The target is a bacterial isoprenyl transferase.

Target sequence: MNNGKVPTHIAIIMDGNGRWAEQRGFPRLSGHQAGADSIRECIEVCGKIGVQYLTLYAFSSENWKRPSVEVKGLMDLLERFLRESIEEMIHQEVRLYAIGHLQDLPATCRHLLEKARERTASNRGITLVLALSYSSRMEIVDAARRIVQAVQDGQVDMDQIDDQLFGNYLYTQGIPDPDLLIRTSGEIRLSNFLLWQSSYTLWTSMVAAAVAMGNSDG

The site combines a helical surface with neighbouring strands and loops. The starting design, a 65-residue minibinder, lays its first helix across this site and pairs its second strand with a stretch near the target's C-terminus.

Starting binder: MYVTDLIPESPEVTDDDLAAAVVRYLRALRRYVDSDDPGNNFASIALRLEGLEIPGVRVVVTEVN

Modelled complex:
């Protein structure tokens, strides 16, 4: 499967120039501010390629630590994206799914997300997976807790716990591991994103190229 | 020496430009997927796409972890 011409699952981190700008002494800009039009085009092109799952790291659990005005702006952007994109998703047969601690989101975002998920559930095209309030480490902790509970309830024998069974308790149950991860920064770490699922994922980075010009003030 | 002689054609790459670069990369991937080359798989295609020309952007393929 990983050797086919069509990747089954593409994951994207749009963290942008933030790290690049810091290296050059400019104010930091977050990659999660990528334009909605580019996101819609990614969905469309992936669908035409034949990709079955597209996962976007839209809001990490660590992003809650940003200033409250910035967090509110990101939540307003998410709300606007959901409102503006739902009819196009239905038209393009896109199925919406979300992973993460979704209860942490504002009620309006949760409501819109649930409505979009319900309205797209029977769609037959690409599945868009939004990682929101997502921490891979917490996903693993949550899976461990659910497995312990399942053992205590007699649903699982302890000696049957292996990597395949563990994977069934992750938020991504039923979704194959990503074949390709695309990142828009020079950061090569996984940044707490799909740590379990990305063990064999090929990584491609879009890095802003430095221009080797003369001295400063030129 | 003149300041105007030192004005470089430097790309100011924004977050929107990087997002557009992802779209351009995906369109190039589609072209290879649609090709009749029976020896291609997406991993070999991804390595080939490291040479994709996107103004102001470098495409780098690495192994995760």

Every structure and binding outcome described here is computed rather than measured. Each round modifies the parent, meaning the best design so far.

## Round 1: Arg30→Glu

For the Arg30→Glu variant, the predicted strength of binding shrinks. In the binder's first helix, glutamate keeps arginine's contacts with target Lys48 and Ile49 and turns a like-charge pairing with Lys48 into a salt bridge. Losses elsewhere, including binder Val33's backbone hydrogen bond to target Lys5, may outweigh that gain. The parent stays.

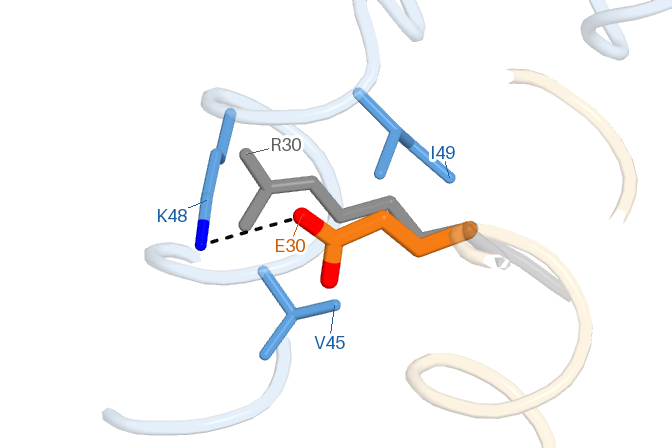
Arg30→Glu, with the old side chain gray, the new one orange, and target Val45, Lys48 and Ile49 blue. Each close-up shows one of several predicted models, with close polar atoms joined by dashes; some don't hold up in repeat predictions, and the text doesn't count them.

## Round 2: Ala20→Glu

Introducing Ala20→Glu gives an improvement in predicted binding. This first-helix alanine grazes target Ser38, whereas glutamate sits near the like-charged target Glu41, which does not explain the gain. Elsewhere, binder Pro8 adds a backbone hydrogen bond with target Ala210. The variant becomes the parent.

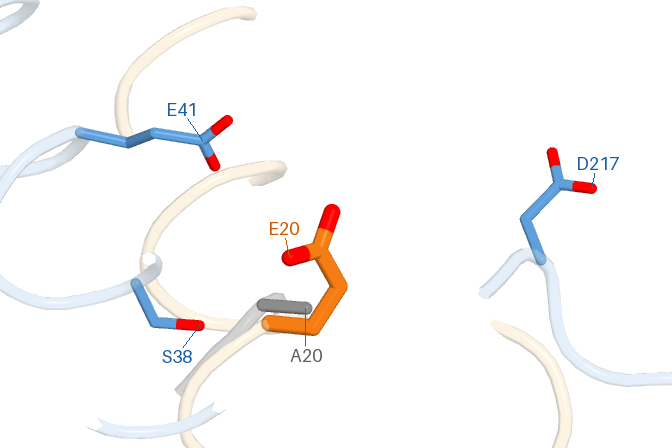
Ala20→Glu with target Ser38, Glu41 and Asp217.

## Round 3: Phe42→Glu

The Phe42→Glu variant's predicted affinity decreases sharply. From the second helix, phenylalanine rests against target Pro7 and Asp179 while its backbone bonds to target Gly4. The variant cannot be placed reliably, plausibly because a carboxylate sacrifices nonpolar packing and repels Asp179. Phenylalanine is retained.

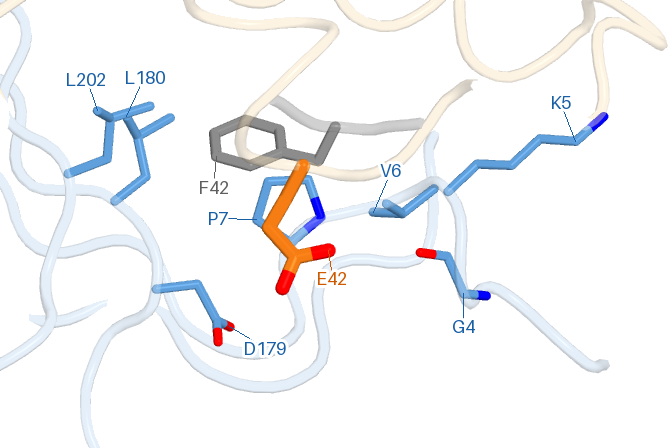
Phe42→Glu with target residues including Gly4, Pro7 and Asp179.

## Round 4: Asn41→Thr

After Asn41→Thr, predicted affinity is greatly improved. Both loop residues only brush target Gly4 and Lys5, so the effect is probably indirect. The binder repositions, bringing its Met1 against target Pro178, Asp179 and Leu181 and giving up contacts with target Ala208 and Ala210. Threonine is carried forward.

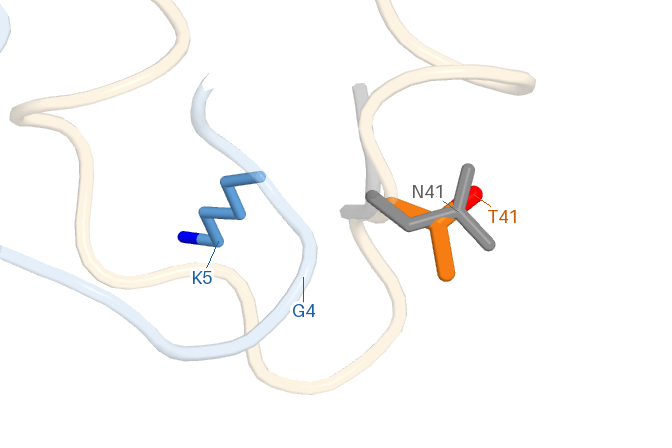
Asn41→Thr near target Gly4 and Lys5, with the old binder superposed on the new pose.

## Round 5: Arg27→Asn

There is reason to expect that Arg27→Asn makes binding neither stronger nor weaker. Asparagine keeps this first-helix position against target Val45 but loses the salt bridge to target Glu41, suggesting that the bridge contributes little. The parent keeps arginine.

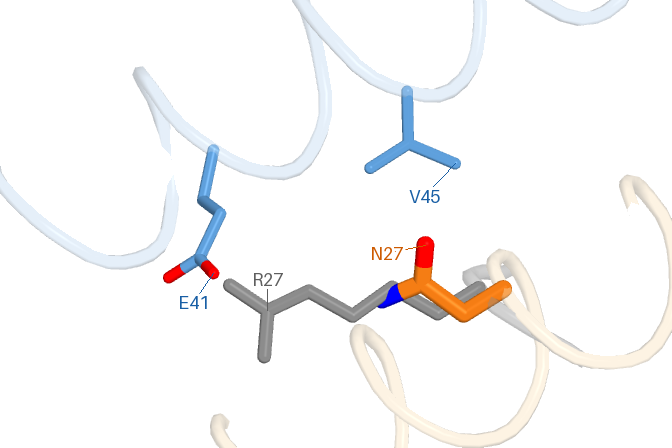
Arg27→Asn with target Glu41 and Val45.

## Round 6: Pro11→Asp

For Pro11→Asp against the parent, the computed outcome is strongly negative for binding. Both loop residues touch target Trp20, but the binder shifts and its Met1 leaves target Pro178, Asp179 and Leu181. Proline's rigid ring may hold the loop in a shape that supports those contacts. Proline stays.

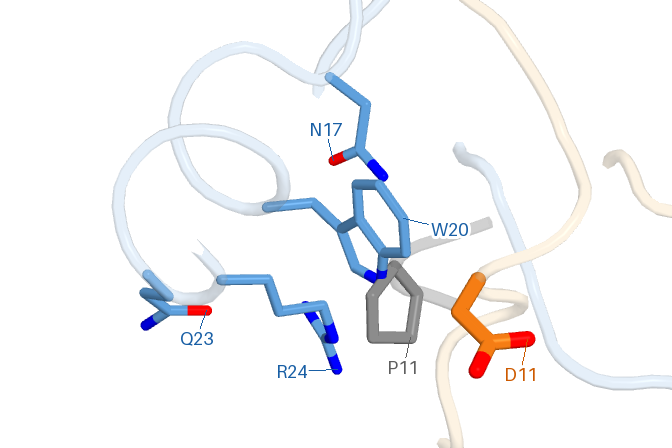
Pro11→Asp with target Asn17, Trp20, Gln23 and Arg24.

## Round 7: Glu9→Arg

With Glu9→Arg, the modelled strength of binding shrinks markedly. The loop glutamate lightly touches target Arg19 and Trp20; arginine instead skims target Ala208 through Ala210, in a changed pose that displaces binder Met1. Repulsion from target Arg19 is a possible cause. The replacement is dropped.

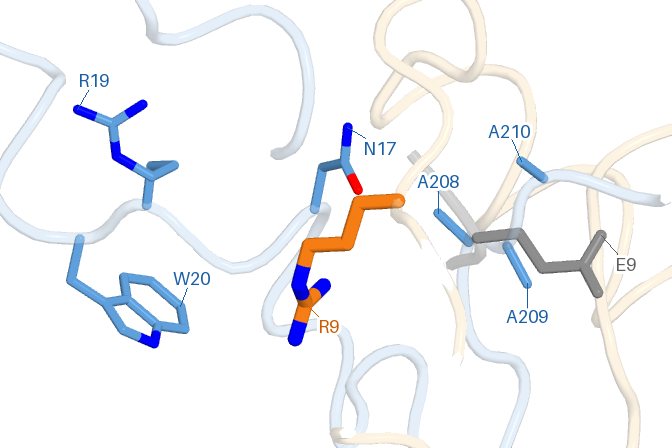
Glu9→Arg with target Asn17, Arg19, Trp20 and Ala208 through Ala210.

## Round 8: Tyr2→Asp, Val3→Ile and Thr41→Asn

Introducing Tyr2→Asp, Val3→Ile and Thr41→Asn together gives a steep decline in predicted binding. In the parent's first strand, Tyr2 forms backbone hydrogen bonds with target Asp179 and Leu181, and Val3 lies against target Leu181 and Ser205. Both positions disengage as the binder moves, while its position 41 remains peripheral. Reversing round 4 or placing an acid near target Asp179 could be responsible, but the effects cannot be separated. None is adopted.

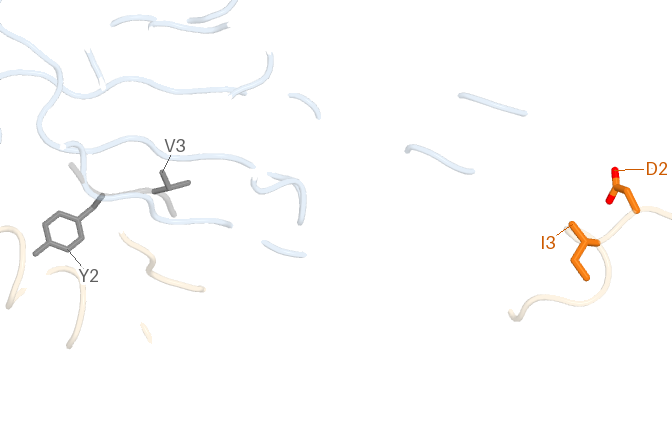
Tyr2→Asp and Val3→Ile, with the old binder superposed on the new pose and no target residue near enough to draw.

## Round 9: Tyr2→Phe, Arg30→Glu and Asn40→Leu

With Tyr2→Phe, Arg30→Glu and Asn40→Leu, the variant's predicted affinity increases. Binder Phe2 preserves the backbone pairing, and Glu30 forms a salt bridge with target Lys48. In the binder's loop, Leu40 packs against target Lys5, which asparagine scarcely reaches, perhaps using the lysine's nonpolar stem. No single replacement can be credited, particularly as Arg30→Glu alone is unfavorable in the starting design. All three enter the parent.

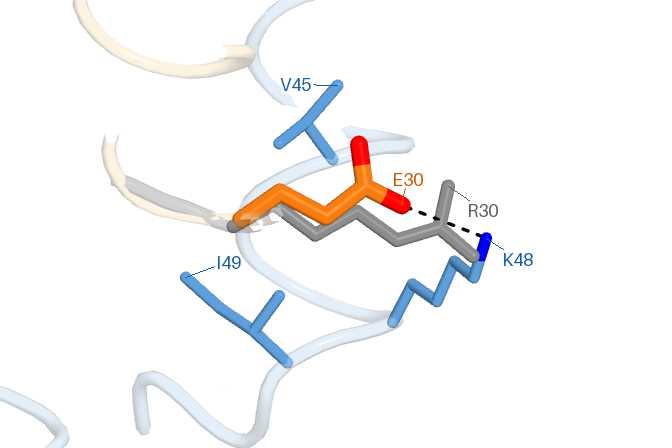
Arg30→Glu with target Val45, Lys48 and Ile49.

## Round 10: Glu20→Asp

After Glu20→Asp, computed affinity is essentially unchanged. The shorter acid turns a glancing contact with target Ser38 into a hydrogen bond, while binder Ile7 loses its packing against target Arg19. These changes may offset each other. Glutamate remains.

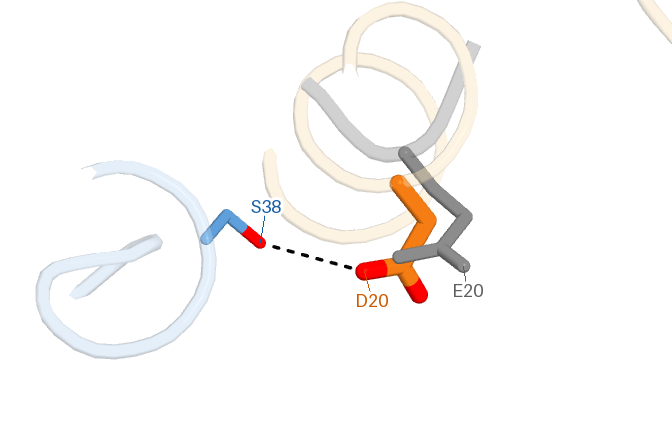
Glu20→Asp with target Ser38.

## Round 11: Phe2→Val

Phe2→Val is expected to make binding weaker. Valine keeps the backbone bonds to target Asp179 and Leu181 and even adds contact with target Leu180, so local contacts do not explain the decline. Farther along, binder Pro8 loses its contact with target Trp20. Phenylalanine is kept.

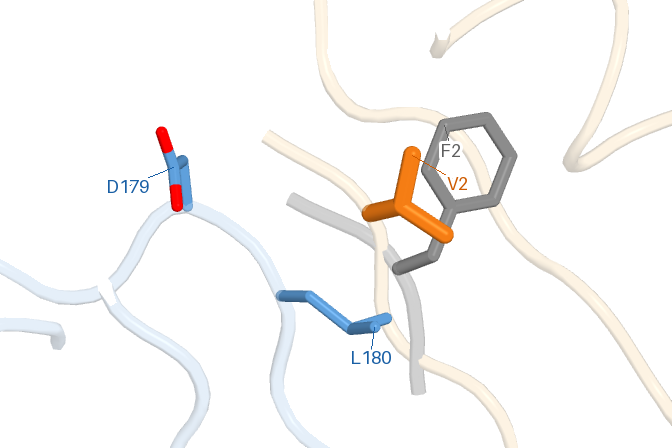
Phe2→Val with target Asp179 and Leu180.

## Round 12: Pro11→Leu

Compared with the parent, Pro11→Leu is computed to be strongly negative for binding. Proline rests on target Trp20, whereas the leucine variant has no dependable bound arrangement. Since neither an acidic nor a hydrophobic residue substitutes, proline's backbone constraint probably matters. The parent stands.

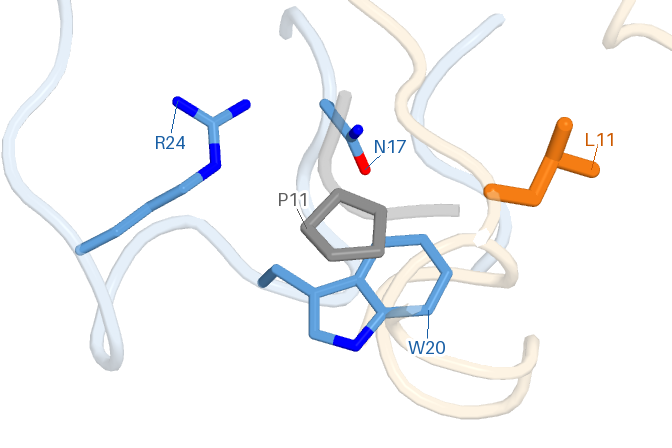
Pro11→Leu, superposed on the parent's pose, with target Asn17, Trp20 and Arg24.

## Round 13: Asp15→Leu

For the Asp15→Leu variant, predicted binding strength falls steeply. At the start of the first helix, aspartate hydrogen-bonds to the backbone of target Asn17. Leucine's side chain cannot do so, which may explain why the variant's placement becomes uncertain. Aspartate is retained.

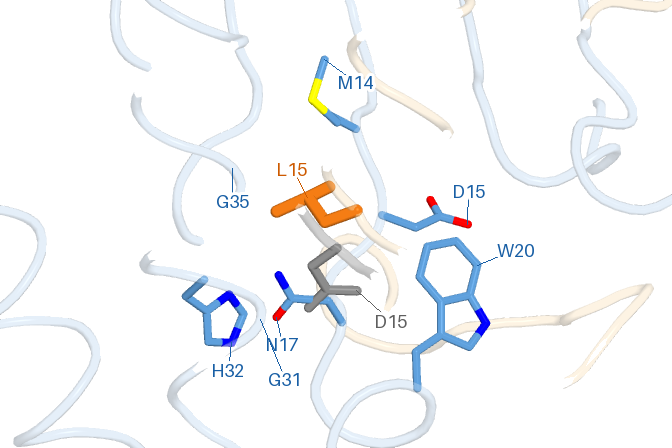
Binder Asp15→Leu with target residues including Met14, Asn17, Trp20 and His32.

## Round 14: Val3→Ile

Introducing Val3→Ile gives no appreciable shift in predicted binding. The larger strand residue keeps contact with target Leu181 and also reaches target Thr201, Leu202 and Ser205, without evident benefit. This suggests that the loss in round 8 stems from the other replacements. Valine stays.

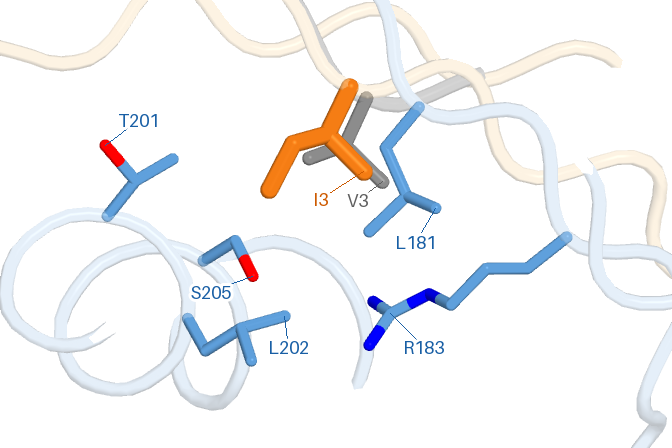
Val3→Ile with target Leu181, Arg183, Thr201, Leu202 and Ser205.

## Round 15: Phe2→Ala

The Phe2→Ala variant's modelled affinity decreases greatly. Backbone pairing with target Asp179 and Leu181 disappears, and the binder shifts, its Tyr25 meeting target Thr204 and Met206 as in the starting design. Alanine is smaller than valine and less inclined to form strands, so both bulk and strand preference may count here. The parent is unchanged.

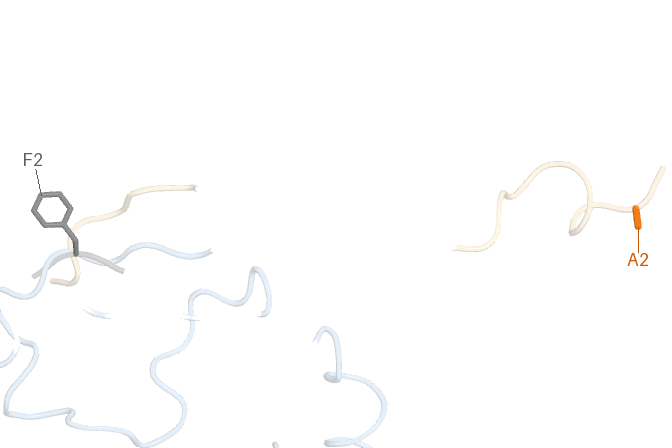
Phe2→Ala, with the old binder superposed on the new pose and no target residue near enough to draw.

## Round 16: Glu30→Lys

After Glu30→Lys, predicted affinity is about the same. Lysine gives up the salt bridge with target Lys48 but still lies against that residue and target Val45 and Ile49, while binder Leu26 regains contact with Val45. As in round 1, the bridge appears to offer little net advantage. Glutamate is kept.

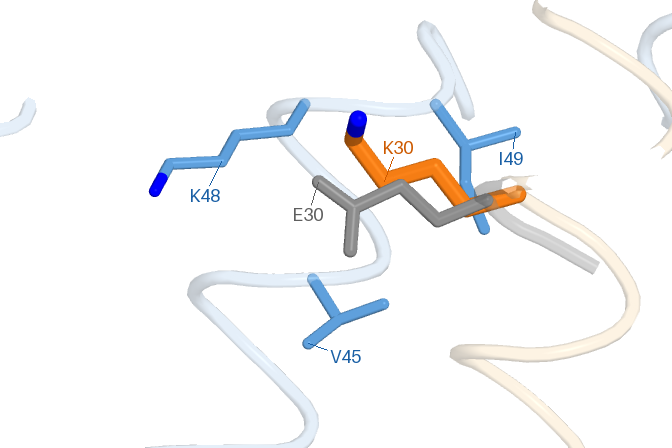
Glu30→Lys with target Val45, Lys48 and Ile49.

## Round 17: Asp15→Arg

There is reason to expect that Asp15→Arg makes binding much weaker. Arginine leans on target Trp20 instead of bonding to the backbone of target Asn17, and the binder moves, dislodging its Met1. Together with the leucine result, this points to a need for a short hydrogen-bond acceptor. Aspartate stays.

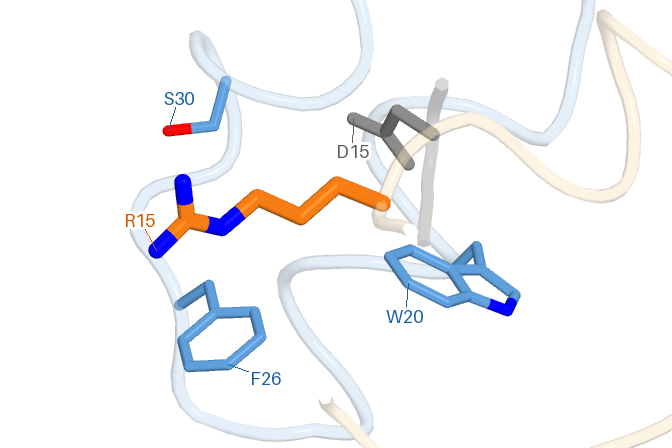
Asp15→Arg near target Trp20, Phe26 and Ser30, with the old binder superposed on the new pose.

## Round 18: Ile7→Met

For Ile7→Met against the parent, the computed outcome is strongly negative for binding. In the first strand, isoleucine contacts target Arg19 and Gly186. Methionine finds no stable partner, and the shifted binder loses Met1's contacts with target Asp179, Leu181 and Ser198. Isoleucine's β-branching may steady the strand better than a flexible chain does. The replacement is not adopted.

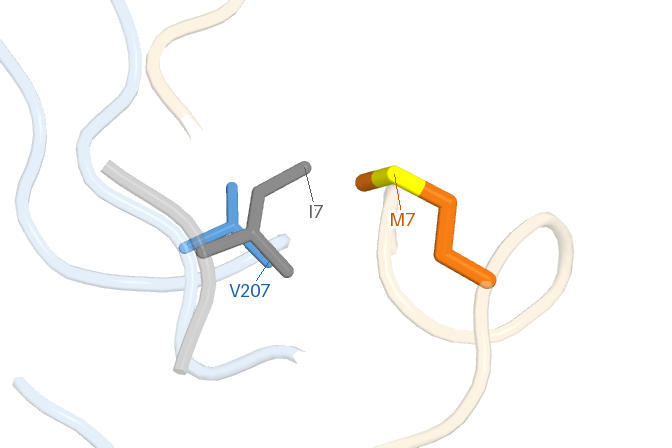
Ile7→Met near target Val207, with the old binder superposed on the new pose.

## The resulting design

The best design is that of round 9, carrying Tyr2→Phe, Ala20→Glu, Arg30→Glu, Asn40→Leu and Asn41→Thr. It is predicted to bind far better than the starting design, with a confidently modelled interface.

Final binder: MFVTDLIPESPEVTDDDLAEAVVRYLRALERYVDSDDPGLTFASIALRLEGLEIPGVRVVVTEVN

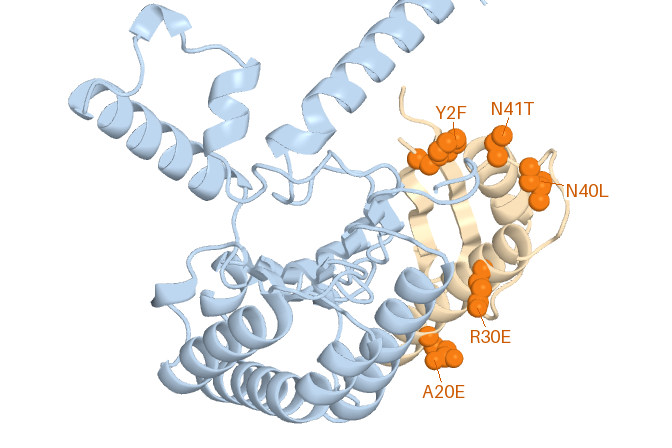
The final complex, with the target pale blue, the binder pale orange and side chains that differ from the start as orange spheres.

The predictions favor a binder whose first strand pairs with target Asp179, Leu181 and Arg183 through the backbones of Phe2, Thr4 and Leu6. They prefer an aromatic residue at binder position 2, valine or isoleucine at 3, and isoleucine at 7. Binder Thr41 appears to promote this arrangement despite scant target contact.

Beyond the strand, the favored binder has Glu9 and a rigid Pro11 near target Arg19 and Trp20, Asp15 to bond with the backbone of target Asn17, and an aromatic Phe42 against target Pro7. Its Leu18, Val22, Leu26 and Leu29 supply a nonpolar helical face, although none is varied here.

Salt bridges from binder positions 27 and 30 seem dispensable. The changes to avoid are those predicted to unseat the binder: alanine at position 2, methionine at 7, charge reversal at 9, loss of Pro11 or Asp15, and an acid at 42.